# Nanobody mutations at the WhiB7 interface

The target was the probable transcriptional regulator WhiB7 from Mycobacterium tuberculosis.

Target sequence: MSVLTVPRQTPRQRLPVLPCHVGDPDLWFADTPAGLEVAKTLCVSCPIRRQCLAAALQRAEPWGVWGGEIFDQGSIVSHKRPRGRPRKDAVA

Starting nanobody, numbered sequentially along the chain: EVQLLESGGGEVQPGGSLRLSCAASGFTSFRGPMSWYRQAPGKQREWVSEITRFGNFNYAESVKGRFTISRDNAKNTLYLQMSSLRAEDTAVYYCAKRLPIGFFGGIKHWGQGTLVTVKP

This is the structural model for those sequences.
């Protein structure tokens, strides 16, 4: 088992509804600092925040907000500069 | 069941271009991010790029400016336009998708891969 060590893809969801599962998950991958800070704030209420953070560090997540922290190339950063603009194939 | 099928790999000369596609099926929702990973012979699988449903994206530094990720949500298809290819881009390229439910948001689904060979 790689991350979280939940063995073999348990299809039954026993955990409470997580903030990142409500609404649009794109917020956790926002391309603005303001959007990322909103996602961090929503993670404060997550019942598995600490486990999520530990797993994201172990996976060396390249970007996004995980466990209330902003990731860049596997490391936690305090804020992130905006990324490039979406191209014409991006869904509105 | 979720299925991801990559295509578009092949042999190309240095400096050349290829477009990879990933057809996705079996999802109940296409709201989550989709990504490209690659694995060169003898190396660990590495992240290449990822794009969200609304078009937020990011790239590994080694491919910035040369690769462009895109997705067509109506066709449930992910693309990777590769340009200025180099020998170090030789790898099996994998399409991947996150399903955060139950696994803290890590990658849950992988395609079988498509081989890209950049001849020296």

All structures and binding effects described here were predicted, and none were measured.

## The CDR3 and CDR2 loops

When G105D was put into the binder's CDR3, predicted affinity fell sharply. Gly105 had only grazed target Arg59 and Trp66, and the mutant could not be placed reliably on the target, so its contacts offered no explanation. The starting design remained the running best.

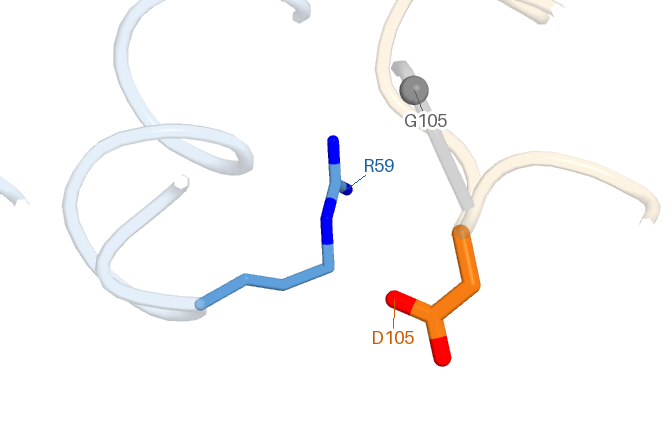
G105D near target Arg59, with the old binder laid onto the new pose, the old side chain in gray, the new one in orange and target residues in blue. Each close-up shows one of several predicted models, with close polar atoms joined by dashes; the text follows the consensus of the predictions, so the two can differ.

The variant with R53N in CDR2 and I101Q in CDR3 was predicted to engage the target more strongly than the running best did. Arg53 had hardly reached target Asp26, whereas Asn53 hydrogen-bonded to it through the backbone. Gln101 gave up the packing and backbone hydrogen bond that Ile101 had made with target His21, and binder Asn56 stopped resting against target Phe29. Neither mutation could be credited alone, and both were carried forward.

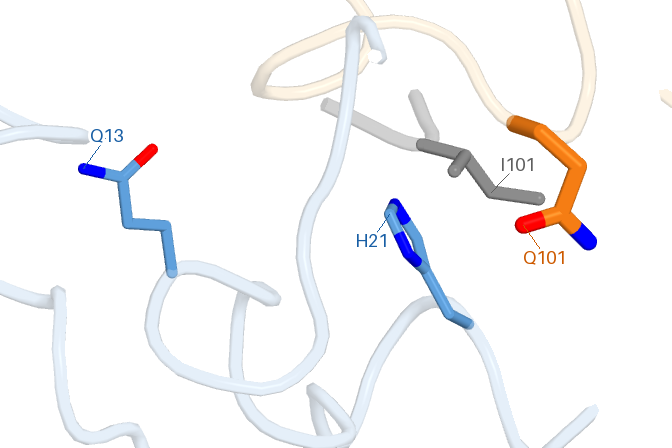
I101Q, with target Gln13 and His21.

Adding Q101S was expected to make binding weaker. Yet Ser101 regained the packing and backbone hydrogen bond to target His21 that Gln101 lacked, and binder Arg31 gained a salt bridge to target Asp24. Binder Phe54 did lose its packing against target Asp26, but the contacts did not clearly explain the decline. Gln101 stayed.

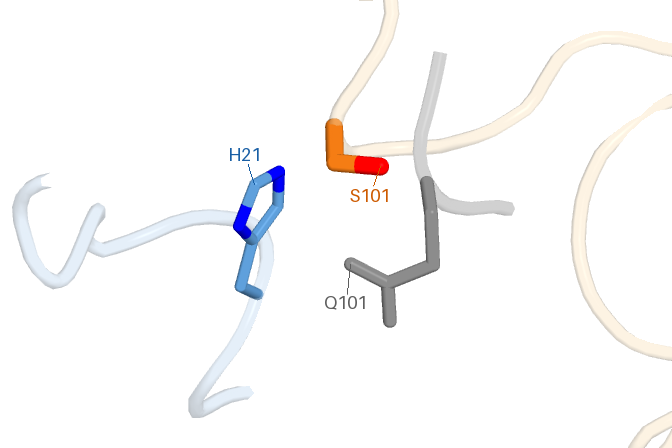
Q101S beside target His21.

## Around target Trp63 and Glu61

With N56R in CDR2, predicted affinity probably fell. Asn56 had hydrogen-bonded to the backbone of target Phe29. Arg56 instead bonded to the backbone of target Asp26, lay against Ala30, Asp31 and Trp63, and formed a salt bridge with Asp31. The binder also shifted, suggesting that the long side chain made these contacts at a cost to the overall fit. Asn56 was retained.

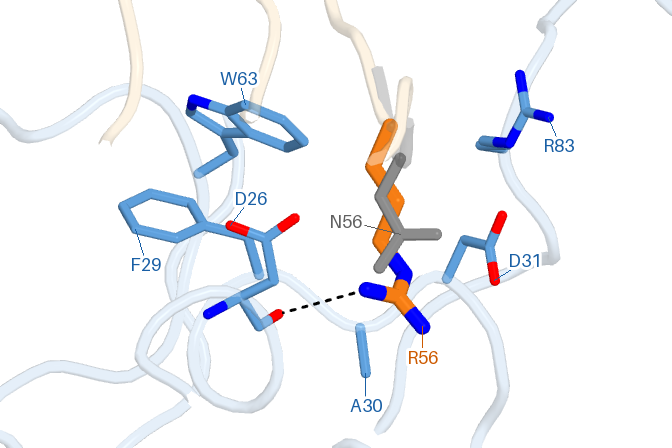
N56R among target Asp26, Phe29, Ala30, Asp31 and Trp63.

The R98K variant was predicted to bind far less strongly than the running best. Arg98, in CDR3, had formed a salt bridge with target Glu61 and leaned on target Trp66; with lysine, no dependable binding arrangement emerged. Lysine kept the charge but lacked arginine's flat guanidinium group, which can lie against an aromatic ring while bonding to a carboxylate. Charge alone therefore seemed insufficient, and Arg98 stayed.

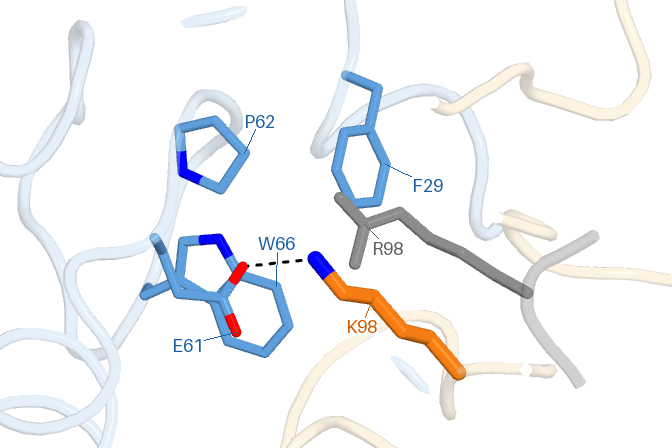
R98K, with target Phe29, Glu61, Pro62 and Trp66.

Adding N58K to CDR2 was expected to tighten binding. Like Asn58, Lys58 packed against target Trp63, but it also reached target Asp72 to form a salt bridge. A long hydrocarbon stem with a charged tip plausibly suited this pair of aromatic and acidic neighbours. Elsewhere, binder Arg31 paired with target Asp24, and binder Asn56 met target Asp31. This design became the running best.

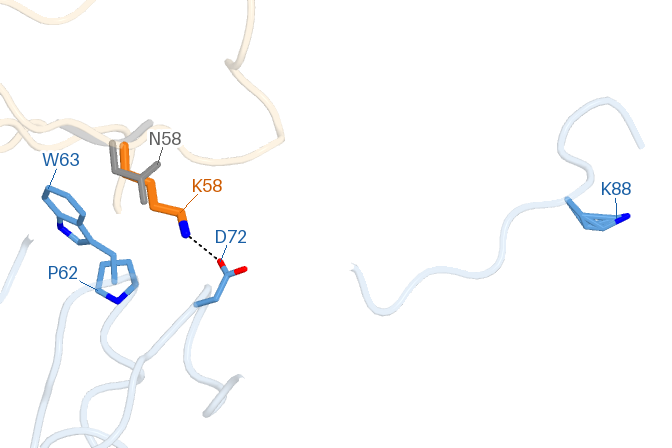
N58K, with target Pro62, Trp63, Asp72 and Lys88.

## CDR3 and the surface near target His21 and Arg59

When Q101I restored the starting residue, predicted affinity rose slightly. Gln101 had only brushed target His21, while Ile101 made a backbone hydrogen bond to it. Serine had made that bond too and fared worse, so isoleucine's bulk or its influence on loop shape may have mattered more. The mutation was kept.

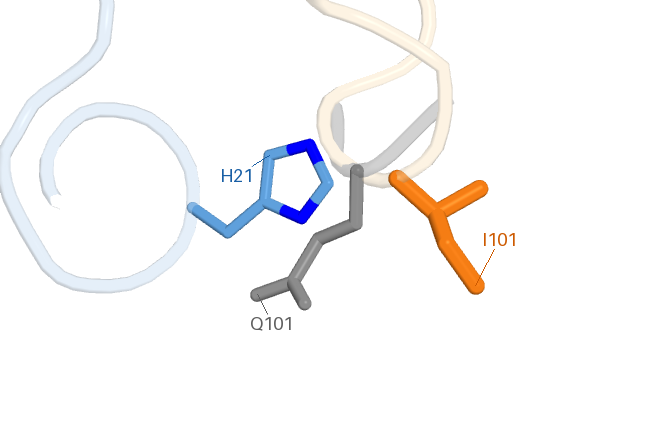
Q101I beside target His21.

The I107V variant engaged the target slightly less strongly than the running best in the predictions. Neither side chain at this CDR3 position held a lasting contact with the target. However, the binder moved, bringing its Phe57 against target Gly84 and Arg85 and breaking the bond from Ile101 to target His21. Ile107 may have supported the loop indirectly, and it was retained.

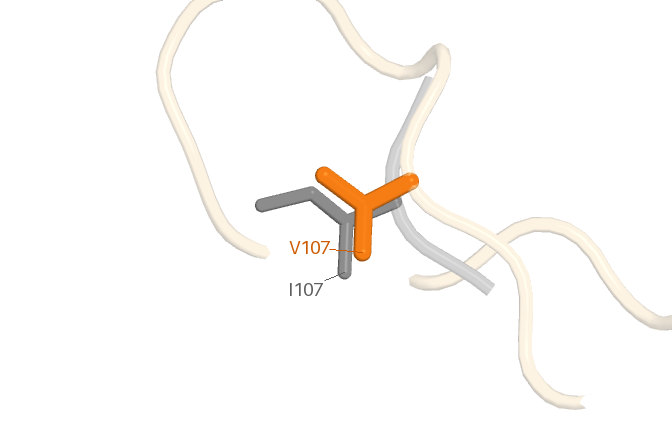
I107V, with no target residue close enough to be drawn.

Adding G105D to the current running best was expected to weaken binding. Gly105 had skimmed target Arg59, and Asp105 made only glancing contact with Arg59 and Trp66. The cost may have arisen in CDR2, where, despite some new contacts, Lys58 lost its salt bridge to target Asp72 and Asn53 its backbone bond to target Asp26. The design was set aside.

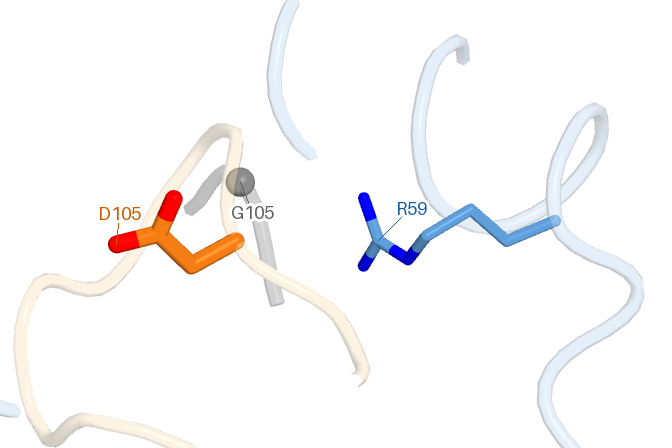
G105D beside target Arg59.

When G102P, F103P and F104W went into CDR3 together, predicted affinity fell. Pro102 grazed target Ile48, where glycine had made no stable contact, and Pro103 traded Phe103's packing against target Cys52 for several faint contacts. Trp104 lay against target Leu18, Cys20 and His21 and hydrogen-bonded to His21, which Phe104 had scarcely met. The binder shifted, and Ile101 lost its bond to that histidine. Adjacent prolines may have constrained the loop, but no single mutation could be blamed, and none was kept.

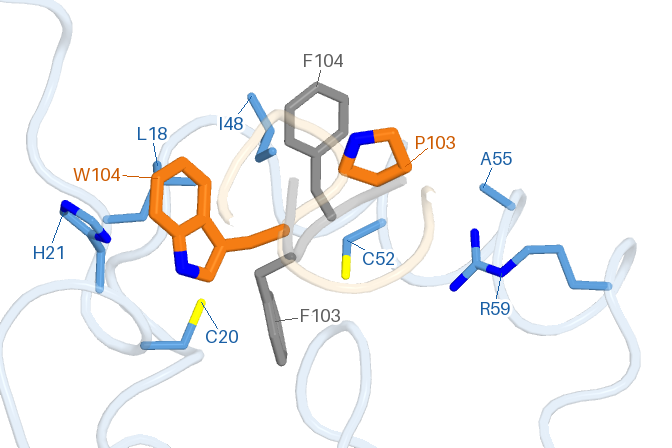
F104W and F103P, with target Leu18, Cys20, His21, Ile48 and Cys52.

The variant combining F57A in CDR2 with G105D was predicted to bind less strongly than the running best. Binder position 57 made only marginal contact with target Trp63 before and after. Asp105 turned glycine's faint contact with target Arg59 into a backbone hydrogen bond. Against this, binder Lys58 again lost its salt bridge to target Asp72, and Ile101 its bond to target His21, which may have outweighed the gains. Both mutations were dropped.

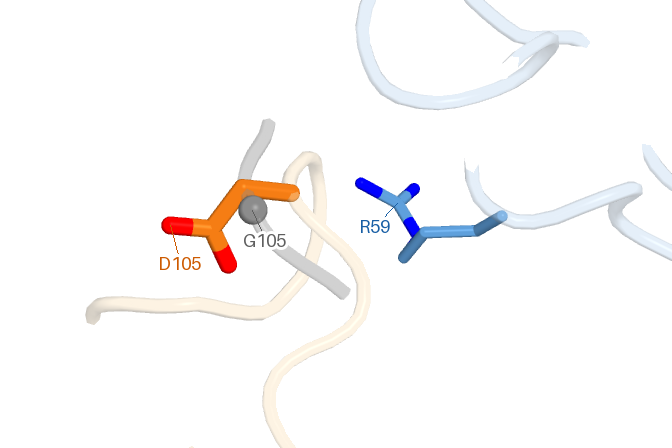
G105D, with target Arg59.

## The aromatic patch of target Phe29, Trp63 and Trp66

Adding E50V and G105Q was expected to make binding much weaker. Glu50, in CDR2, had both packed against target Trp63 and hydrogen-bonded to it, while Gly105 had lightly touched target Arg59. The mutant gave no trustworthy model of the complex. Valine's side chain cannot accept a hydrogen bond from tryptophan, a plausible cost, although G105Q may also have contributed. The running best was unchanged.

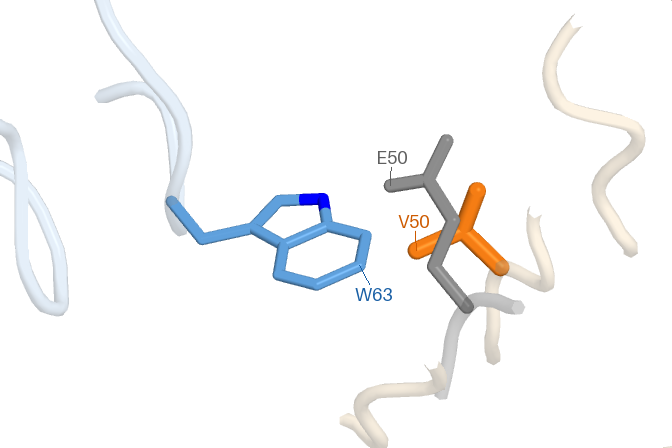
E50V beside target Trp63.

With G32F in CDR1 and R98I in CDR3, predicted affinity dropped steeply. Gly32 had sat at the edge of target Pro25 and Asp26, and Arg98 had packed against target Phe29 and Trp66 while pairing with Glu61. The mutant's position on the target was uncertain. Isoleucine could not supply that salt bridge, and phenylalanine may have crowded the interface, but the two effects were not separated. Neither mutation was carried forward.

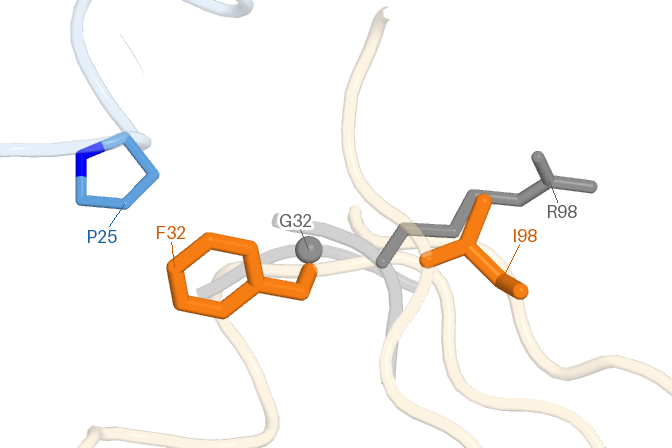
R98I and G32F, with target Pro25 and the old binder laid onto the new pose.

## The CDR3 tip and neighbouring loops

The variant with F30S in CDR1 and F103P and G105D in CDR3 was predicted to engage the target slightly less strongly than the running best. Binder position 30 had no persistent target contact in either form. Pro103 met target Leu15, whereas Phe103 had met Cys52. Asp105 packed against target His21 and hydrogen-bonded to it, replacing glycine's light contact with Arg59. Binder Asn53 and Ile101 lost their backbone bonds to the target, perhaps offsetting these gains. The design was not kept.

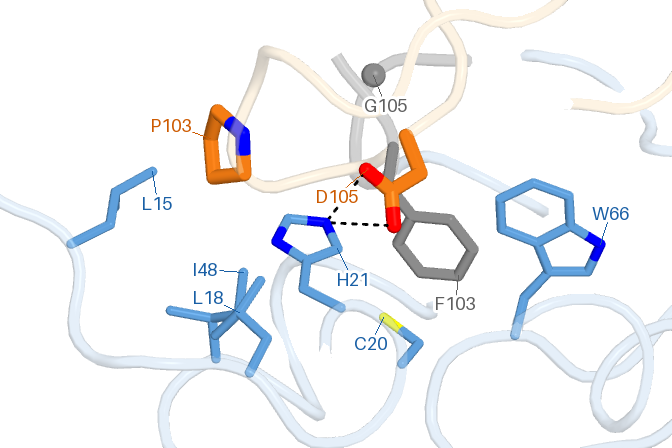
F103P and G105D near target Leu15, His21 and Ile48, with the old binder laid onto the new pose.

Adding F54S, F104W and G105D was expected to make binding slightly tighter. In CDR2, Ser54 gave up Phe54's packing against target Asp24 and Asp26, but kept the backbone bond to Asp26 and added a side-chain hydrogen bond, a natural pairing of hydroxyl and carboxylate. Where Phe104 had grazed target His21, Trp104 settled against target Ile48, Gln51 and Cys52. Both Trp104 and Asp105 bonded through their backbones to target Arg59, although Ile101 lost its bond to His21. All three mutations entered the running best, so Asp105 appeared tolerable in this company, without evidence that it helped.

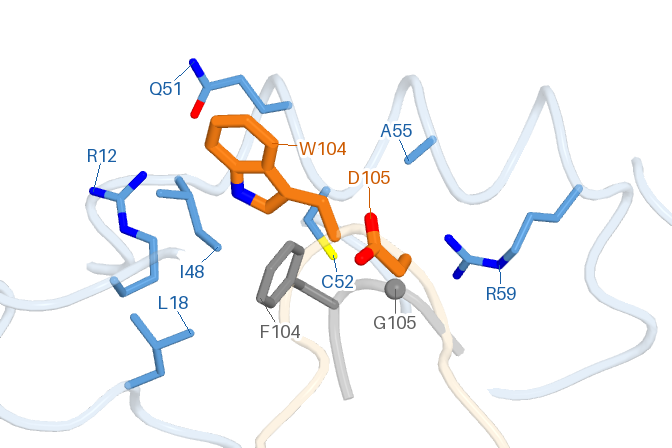
F104W and G105D, with target Ile48, Gln51, Cys52 and Arg59.

When F103G was put into the binder, predicted affinity held about level. Phe103 had by now been resting on target His21, and Gly103 only skimmed His21 and Trp66. As the binder shifted, its Thr52 gained a hydrogen bond to target Asp26 and Ile101 regained its bond to His21, while Asn53 lost its bond to Asp26. These exchanges may have made up for the missing ring. The running best stayed as it was.

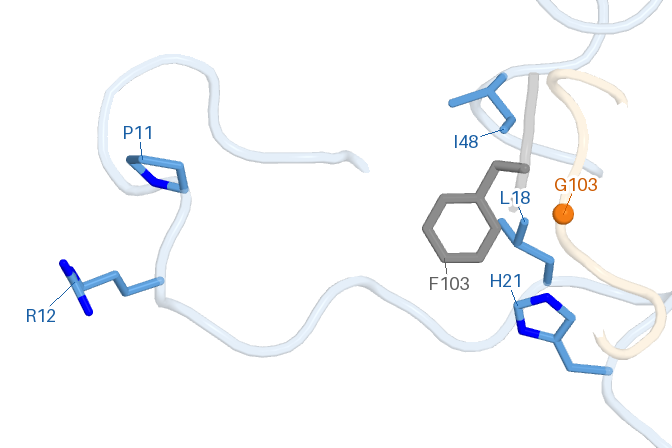
F103G, with target Leu18, His21 and Ile48.

The variant with F30S, N53R and F103P was predicted to bind slightly more strongly than the running best. Ser30, like Phe30, had no regular partner on the target, and Arg53 preserved Asn53's backbone bond to target Asp26. Pro103 lost the packing that Phe103 had made with target His21, while binder Arg31 gained packing against target Pro25. The contacts did not settle where the small gain came from. All three mutations were kept.

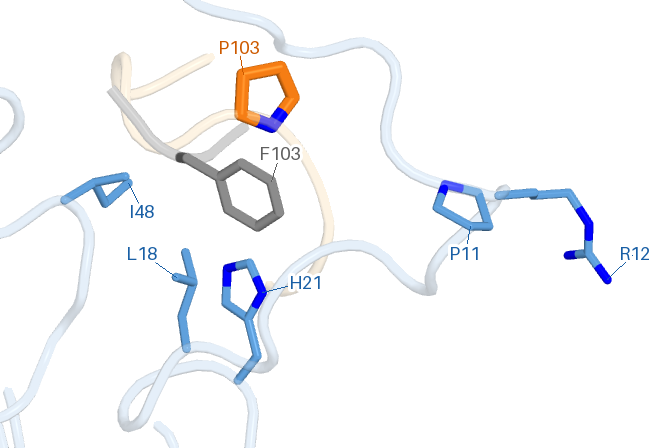
F103P, with target Pro11, Arg12, Leu18, His21 and Ile48.

## The whole interface

That design was the best overall and was predicted to bind far more strongly than the start. With Arg53 and Ile101 restored, it differed by F30S, F54S, N58K, F103P, F104W and G105D, and its interface was modelled with confidence.

Final nanobody sequence: EVQLLESGGGEVQPGGSLRLSCAASGFTSSRGPMSWYRQAPGKQREWVSEITRSGNFKYAESVKGRFTISRDNAKNTLYLQMSSLRAEDTAVYYCAKRLPIGPWDGIKHWGQGTLVTVKP

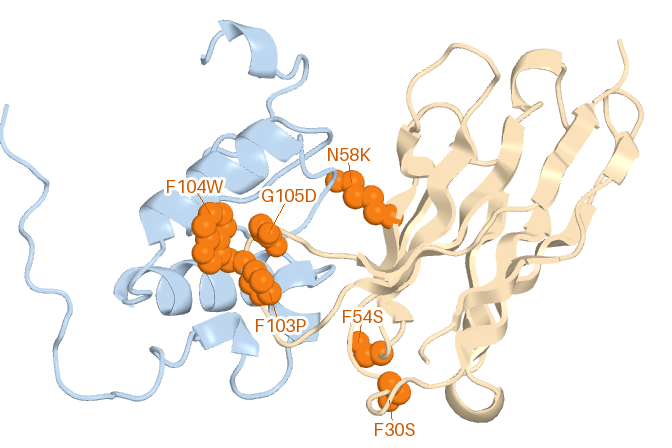
The whole final complex, with the target in pale blue, the binder in pale orange and the side chains that differ from the start as orange spheres.

The predictions favored a binder that covered the target's aromatic patch and paired with the acidic residues around it. Binder Pro33, Trp47, Glu50 and Thr52 covered target Phe29 and Trp63, with Glu50 supplying a hydrogen-bond acceptor for Trp63. Binder position 98 called for arginine, against target Phe29, Trp66 and Glu61. Lysine at binder position 58, reaching target Asp72, gave the clearest gain from a single mutation.

Target Asp26 was met by the small hydroxyl side chains of binder Thr52 and Ser54 and by the CDR2 backbone. In CDR3, isoleucine was mildly preferred at 101, and position 103 did not seem to need a ring. Binder Trp104 lay against target Ile48, and the Asp105 backbone bonded to target Arg59, although these two and Ser54 were favored only as a group.

The predictions argued against replacing binder Arg98, even with lysine, against serine at 101 and, more mildly, against valine at 107. Arginine at 56 was probably unfavorable, and removing Glu50 looked risky, though it was never tested alone. Aspartate at 105 was disfavored as a lone mutation and was carried forward only alongside Ser54 and Trp104.